Nanobody swaps against a bacterial RelE-like toxin

The target was the RelE-like cytotoxic translational repressor of a bacterial toxin-antitoxin stability system.

Target sequence: MAYTSTVKYAPMSLVEMPEFTERAEELLSEEQCYELLTHIAQNPECGDVMPGTGGVRKLRWALAGKGKRGGARVIYYYHDRHMPILLITMYPKSAKRDLSQAEKNELKKLMPVLVTTYKSRRRGER

Starting nanobody (VHH), numbered sequentially along the chain: QVQLVESGGGLVQAGGSLRLSCAASGSILIILLMGWYRQAPGKQRELVAAIDFNGNITYADSVKGRFTLSRDNAKNTVYLQMNSLKPEDTAVYYCNVLNASEYWGQGTQVTVSS

Co-folded model of the target and the binder:
Amino acid sequence: MAYTSTVKYAPMSLVEMPEFTERAEELLSEEQCYELLTHIAQNPECGDVMPGTGGVRKLRWALAGKGKRGGARVIYYYHDRHMPILLITMYPKSAKRDLSQAEKNELKKLMPVLVTTYKSRRRGER
Amino acid sequence: QVQLVESGGGLVQAGGSLRLSCAASGSILIILLMGWYRQAPGKQRELVAAIDFNGNITYADSVKGRFTLSRDNAKNTVYLQMNSLKPEDTAVYYCNVLNASEYWGQGTQVTVSS
């Protein structure tokens, strides 16, 4: 009789890209950031896949204390459970801009490289 | 387009210290790897230290314990603290950034006199 708890999903590891770190510091308190990151780590597919980005997701996130118009968009990448989730950027809903086509194209080129590089490092460079 | 600004090189006596800085600017959403290579005259460019997107740092064996790489994530900047410098550390030090493309700085000279 060895089990007393079963975790349906262990929280994913997260890695913050520099722009995400900067935007999150501007938009979120420490507590709000913790809530966001916990949510994504536990629900890696919660955001919608953005067409033309190679699988990058956009999550709509409410900002406490901002009312109905105080939302944010969180851009992140989830491949599978064998690599960390990449937090790419975020921006306030009031900015009313999606990623540019150039940025989407760059992400589309980058996602396969990211996955290949990560998997190579795990197999060959331990 | 990504531009790299390197600073901190110069002339120093053996046993001394220098701190190199490299700031990446431009439209950069993801950095896979960022760090420093060096090249002495007549030799191939070699890795000195690099940090990957997951936060793992790799050092060349010749600099372990003497050099420390650190990153200011919000500023897209890495710093190389070089302590206990030796004449064999003399080289041009190049900042390197890898995303979908690979970018190199112009290089900064480090000269360690005996």

All structures and effects on binding described here came from computational prediction, not from laboratory measurement.

The first design carried F53L/N99A, and the modelled interface improved. In the binder's CDR2, Phe53 had rested against target Leu86, Leu114 and Tyr118, whereas Leu53 met Met17. In CDR3, Asn99 had grazed target Glu106 and Leu110, and Ala99 grazed only Leu110. Binder Ile30 also lost target Leu86. The contacts did not explain the gain, and neither swap could be credited alone. Both were carried forward in the parent, the best design so far.

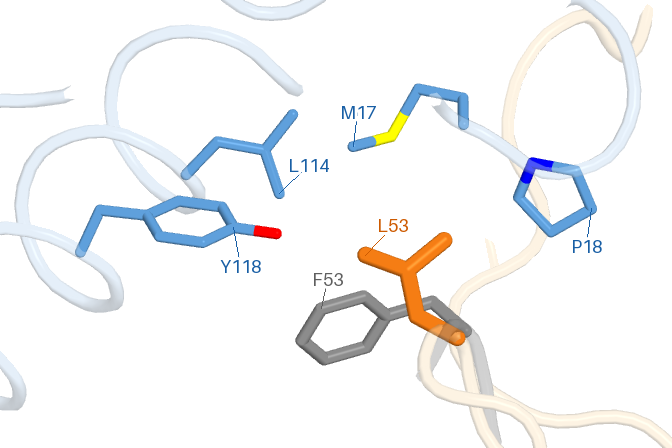
F53L beside target Met17, Leu114 and Tyr118, with the old side chain gray, the new one orange and target residues blue. Each close-up shows one of several predicted models, with close polar atoms joined by dashes; only those that persist from model to model count as bonds in the text.

L32F, in CDR1, had a strongly negative predicted effect. Binder Leu32 had leaned on target Leu110, but with phenylalanine the nanobody could not be placed reliably. The rigid ring may have been too bulky against the target's helix.

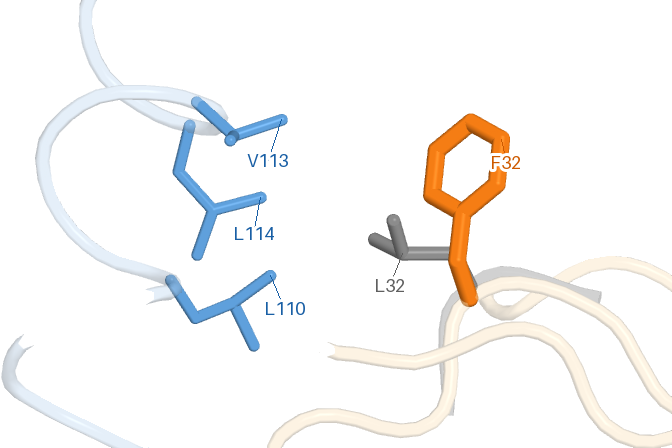
L32F overlaid on the parent's pose, near target Leu110, Val113 and Leu114.

I30Y, also in CDR1, was predicted to be roughly neutral. Ile30 had contacted target Met17, Ile88, Leu110 and Leu114, and Tyr30 exchanged Leu114 for Glu106 and Leu107. As the pose shifted, binder Leu32 and Leu98 reached target Val113, while binder Leu29 left target Leu107. Gains and losses apparently balanced, and the parent was kept.

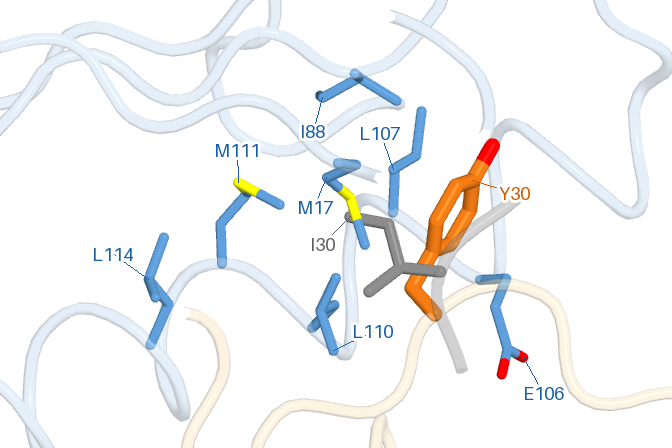
I30Y among target Met17, Ile88, Glu106, Leu107, Leu110 and Leu114.

With Y103R, predicted affinity decreased. Binder Tyr103, at the end of CDR3, had made no consistent contact with the target, yet the arginine design had no dependable pose. No lost contact accounted for this.

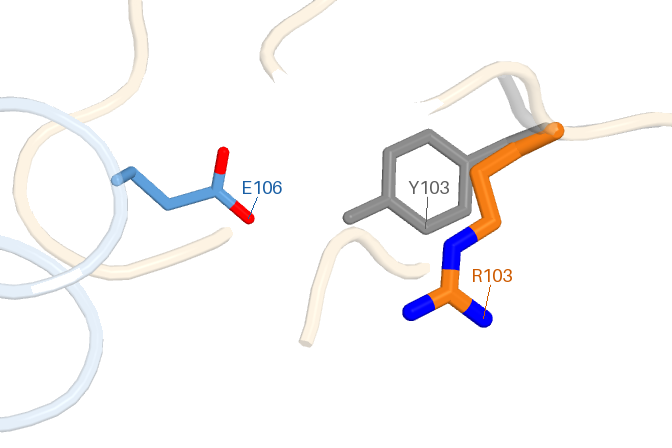
Y103R overlaid on the parent's pose, with target Glu106.

L32N/A99L made the modelled interface deteriorate sharply. Binder Leu32 had lain against target Leu110 and Ala99 had just brushed it, and afterwards the binding mode was uncertain. A polar amide on a hydrophobic surface, a bulkier residue in CDR3, or both could have been responsible.

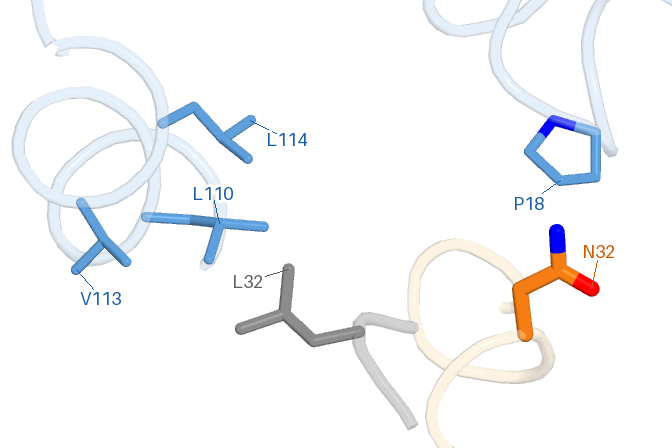
L32N overlaid on the parent's pose, near target Leu110, Val113 and Leu114.

Y103N was predicted to be highly deleterious, again leaving the pose unresolved. Since both a long charged residue and a short polar one did worse, binder Tyr103 may have supported the shape of CDR3 without itself gripping the target.

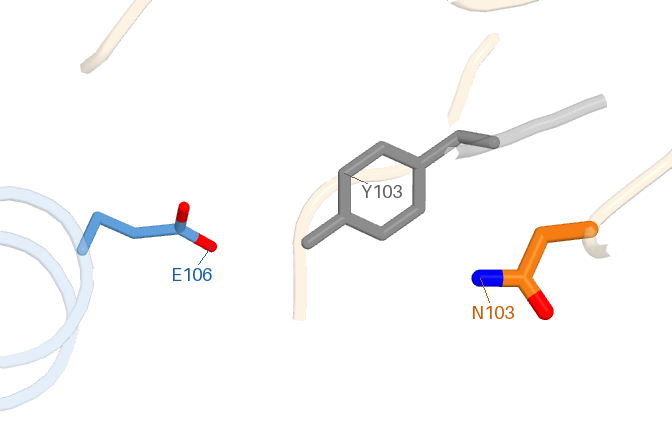
Y103N overlaid on the parent's pose, with target Glu106.

For A100V/Y103R, predicted affinity decreased steeply. Ala100 in CDR3 had sat against target Glu106 and Leu110, while Tyr103 had no steady partner, and the new design found no reliable placement. Y103R alone had cost less, suggesting that the branched valine added to the damage.

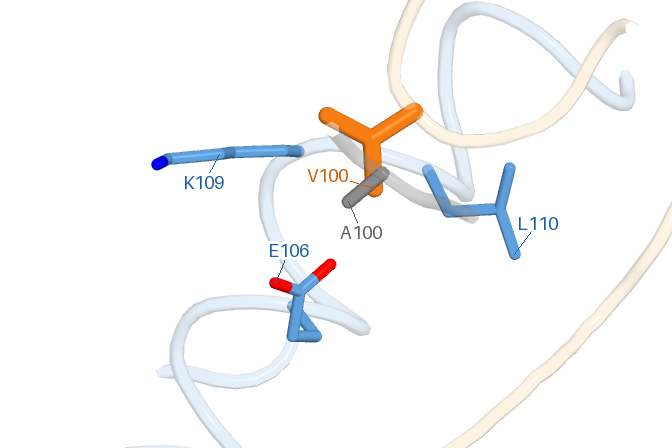
A100V beside target Glu106, Lys109 and Leu110.

The predicted effect of A100F was strongly negative. The methyl group that had met target Glu106 and Leu110 became a large aromatic side chain, and the pose became uncertain. Binder position 100 probably lay too near the helix to hold a ring there.

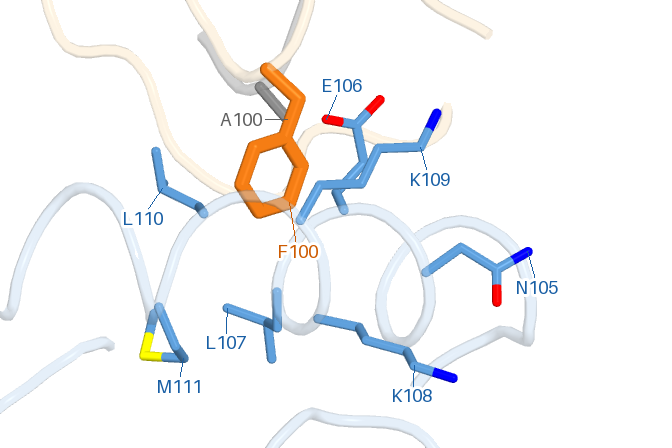
A100F overlaid on the parent's pose, by target Glu106, Lys109 and Leu110.

Under I30L, the modelled interface deteriorated severely. The contacts of binder Ile30 with target Met17, Ile88, Leu110 and Leu114 gave way to an ill-defined complex. Leucine has the same size but branches farther from the backbone, so shape may have mattered, although the tolerance of tyrosine argued against a strict need for isoleucine.

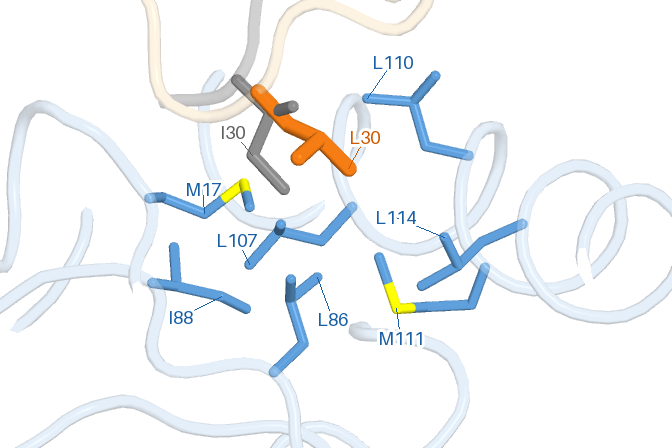
I30L among target Met17, Ile88, Leu110 and Leu114.

L32Y/L53G was predicted to be very deleterious. Binder Leu32 had touched target Leu110 and binder Leu53 had touched target Met17, but no trustworthy pose remained. Tyrosine may have crowded the helix, as suspected for phenylalanine, while glycine removed a hydrophobic side chain and could have loosened CDR2. Their shares could not be separated.

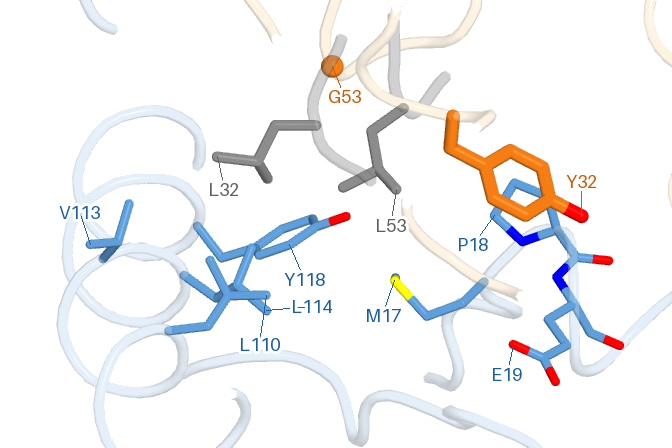
L32Y/L53G overlaid on the parent's pose, near target Met17, Leu110, Leu114 and Tyr118.

I28F, in CDR1, increased predicted affinity. Ile28 had only skimmed target Glu19, whereas Phe28 lay against Glu103, Glu106 and Leu107 on the helix. The ring plausibly covered the leucine and the nonpolar stems of the glutamates. The pose moved, so that binder Leu29 gave up target Glu103 and Leu107, binder Ala100 left target Glu106, and binder Leu32 and Leu98 gained target Val113. This design became the parent.

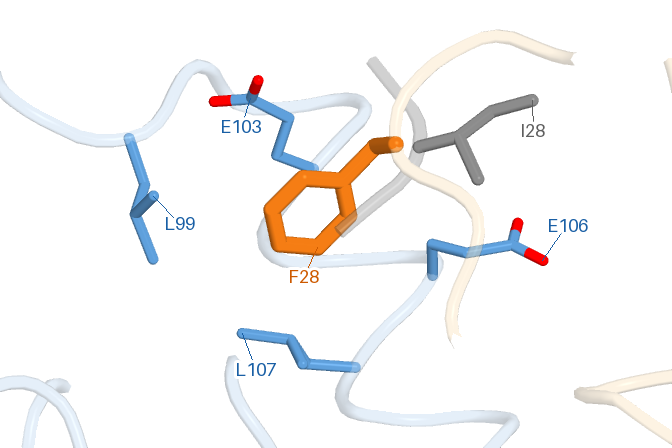
I28F with target Leu99, Glu103, Glu106 and Leu107.

A99P had a large negative predicted effect. Binder Ala99 had only light contact with target Leu110 and Val113, yet with proline the pose could not be determined. Proline restricts the backbone and lacks an amide hydrogen, so it may have distorted CDR3.

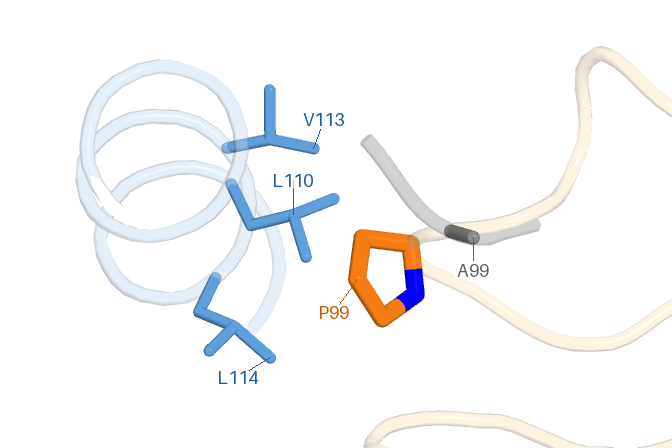
A99P near target Leu110, Val113 and Leu114.

After A100Y, predicted affinity decreased greatly. Binder Ala100 had met target Lys109 and Leu110, while Tyr100 met Leu110, Val113 and Leu114 in a shifted pose. Binder Phe28, Ile30 and Leu32 picked up target Ile88, Leu114 and Thr117, respectively, but Ile30 lost Leu110 and Leu32 lost both Leu110 and Val113. The ring appeared to take over the surface that CDR1 had covered, supporting the case for a small residue at 100.

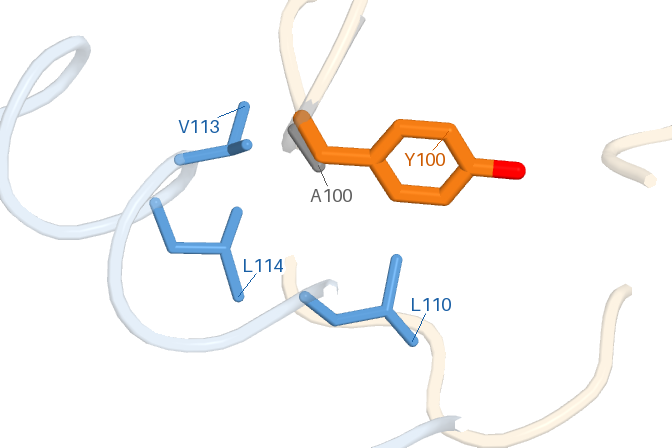
A100Y beside target Leu110, Val113 and Leu114, with the parent overlaid on the new pose.

F28Y was predicted to be strongly deleterious. Binder Phe28 had nestled against target Glu103, Glu106 and Leu107, and adding a hydroxyl left the complex poorly defined. That polar tip may have lacked either room or a hydrogen-bonding partner.

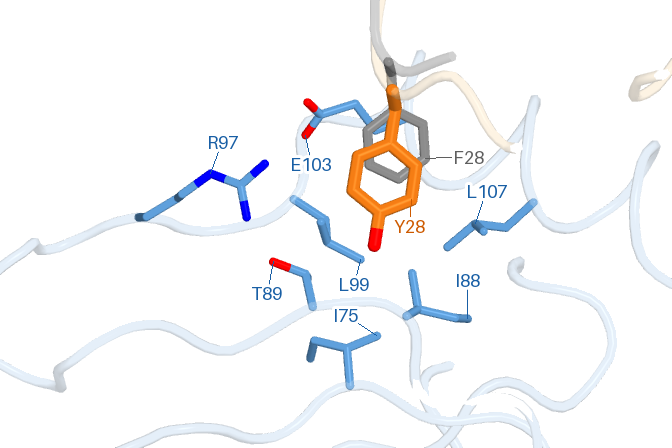
F28Y near target Ile88, Leu99, Glu103 and Leu107.

I30L, now in the Phe28 parent, again made the modelled interface deteriorate badly. Binder Ile30 had contacted target Met17 and Leu110, and the leucine design had no settled pose. The repeat in a different background strengthened the inference that hydrophobicity alone was not enough here.

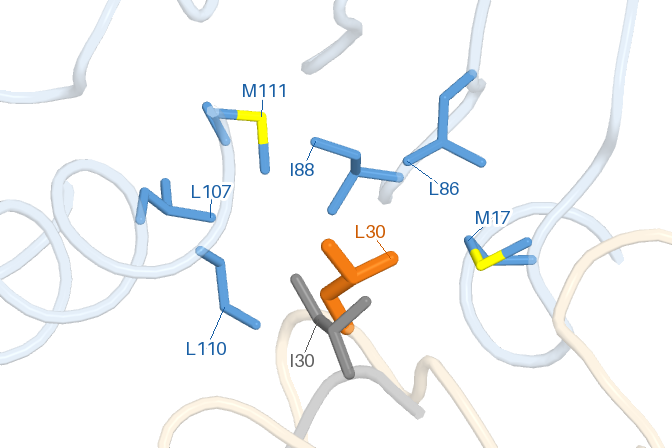
I30L among target Met17, Leu86, Ile88 and Leu110.

L53Y was predicted to be beneficial. In this parent, binder Leu53 had touched target Val15, Met17 and Leu86, and Tyr53 kept Val15 while trading the others for Leu114. The longer aromatic side chain may have spanned the gap between strand and helix better. The gain came despite the loss of a hydrogen bond from binder Asn54 to target Tyr118, and this design became the parent.

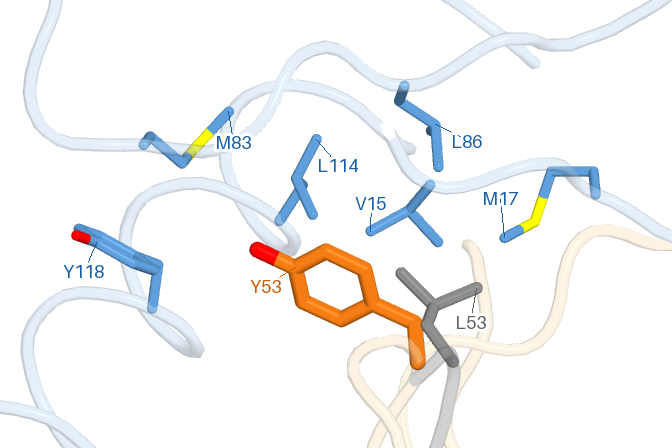
L53Y among target Val15, Met17, Leu86, Leu114 and Tyr118.

With I30V, the predicted effect was negative. Binder Val30 retained the contacts of Ile30 with target Met17 and Leu110, but binder Phe28 lost target Glu106. Valine, shorter by a carbon, probably filled the site less fully and altered the seating of CDR1.

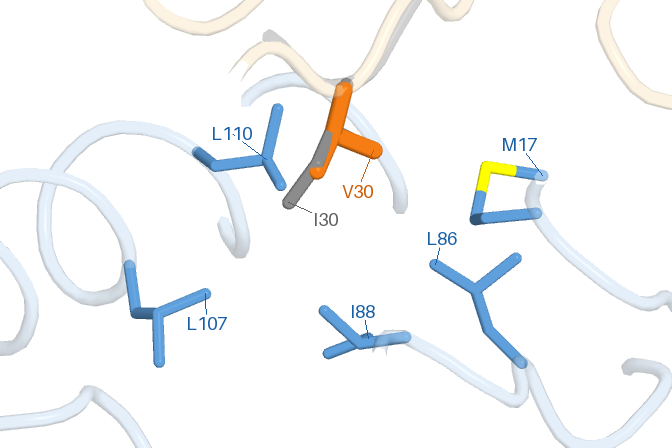
I30V among target Met17, Leu86, Ile88 and Leu110.

The best design overall was the L53Y design, which differed from the start by I28F/F53Y/N99A. Its interface was modelled with confidence, and its predicted affinity was far higher than that of the starting nanobody.

Final sequence: QVQLVESGGGLVQAGGSLRLSCAASGSFLIILLMGWYRQAPGKQRELVAAIDYNGNITYADSVKGRFTLSRDNAKNTVYLQMNSLKPEDTAVYYCNVLAASEYWGQGTQVTVSS

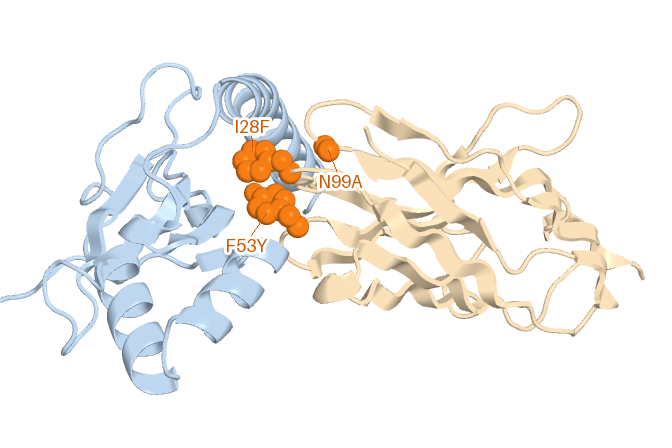
The final complex, with the target pale blue, the binder pale orange and side chains that differ from the start as orange spheres.

The predictions favored a binder that covered the hydrophobic face of the target's helix around Leu107, Leu110, Val113 and Leu114, together with nearby Val15 and Met17. In CDR1, they favored phenylalanine at 28 against target Glu103, Glu106 and Leu107, isoleucine at 30 between Met17 and Leu110, and leucine at 32 across Leu110, Val113 and Leu114. In CDR2, tyrosine at 53 was preferred to leucine and bridged target Val15 and Leu114. CDR3 fared best with a small alanine at 100 against target Lys109 and Leu110, alanine at 99, and Tyr103 left in place. Other binder residues contributed contacts but were never varied: Asp52 formed a salt bridge and Thr58 a hydrogen bond with target Arg121, Leu98 met target Val113, and framework Asn73 met target Pro18.

The predictions disfavored tyrosine at 28, leucine or valine at 30, phenylalanine at 32, proline at 99, aromatic rings at 100, and arginine or asparagine at 103. Tyrosine or asparagine at 32, glycine at 53, leucine at 99 and valine at 100 appeared only in unfavorable pairs, so the evidence against each was weaker.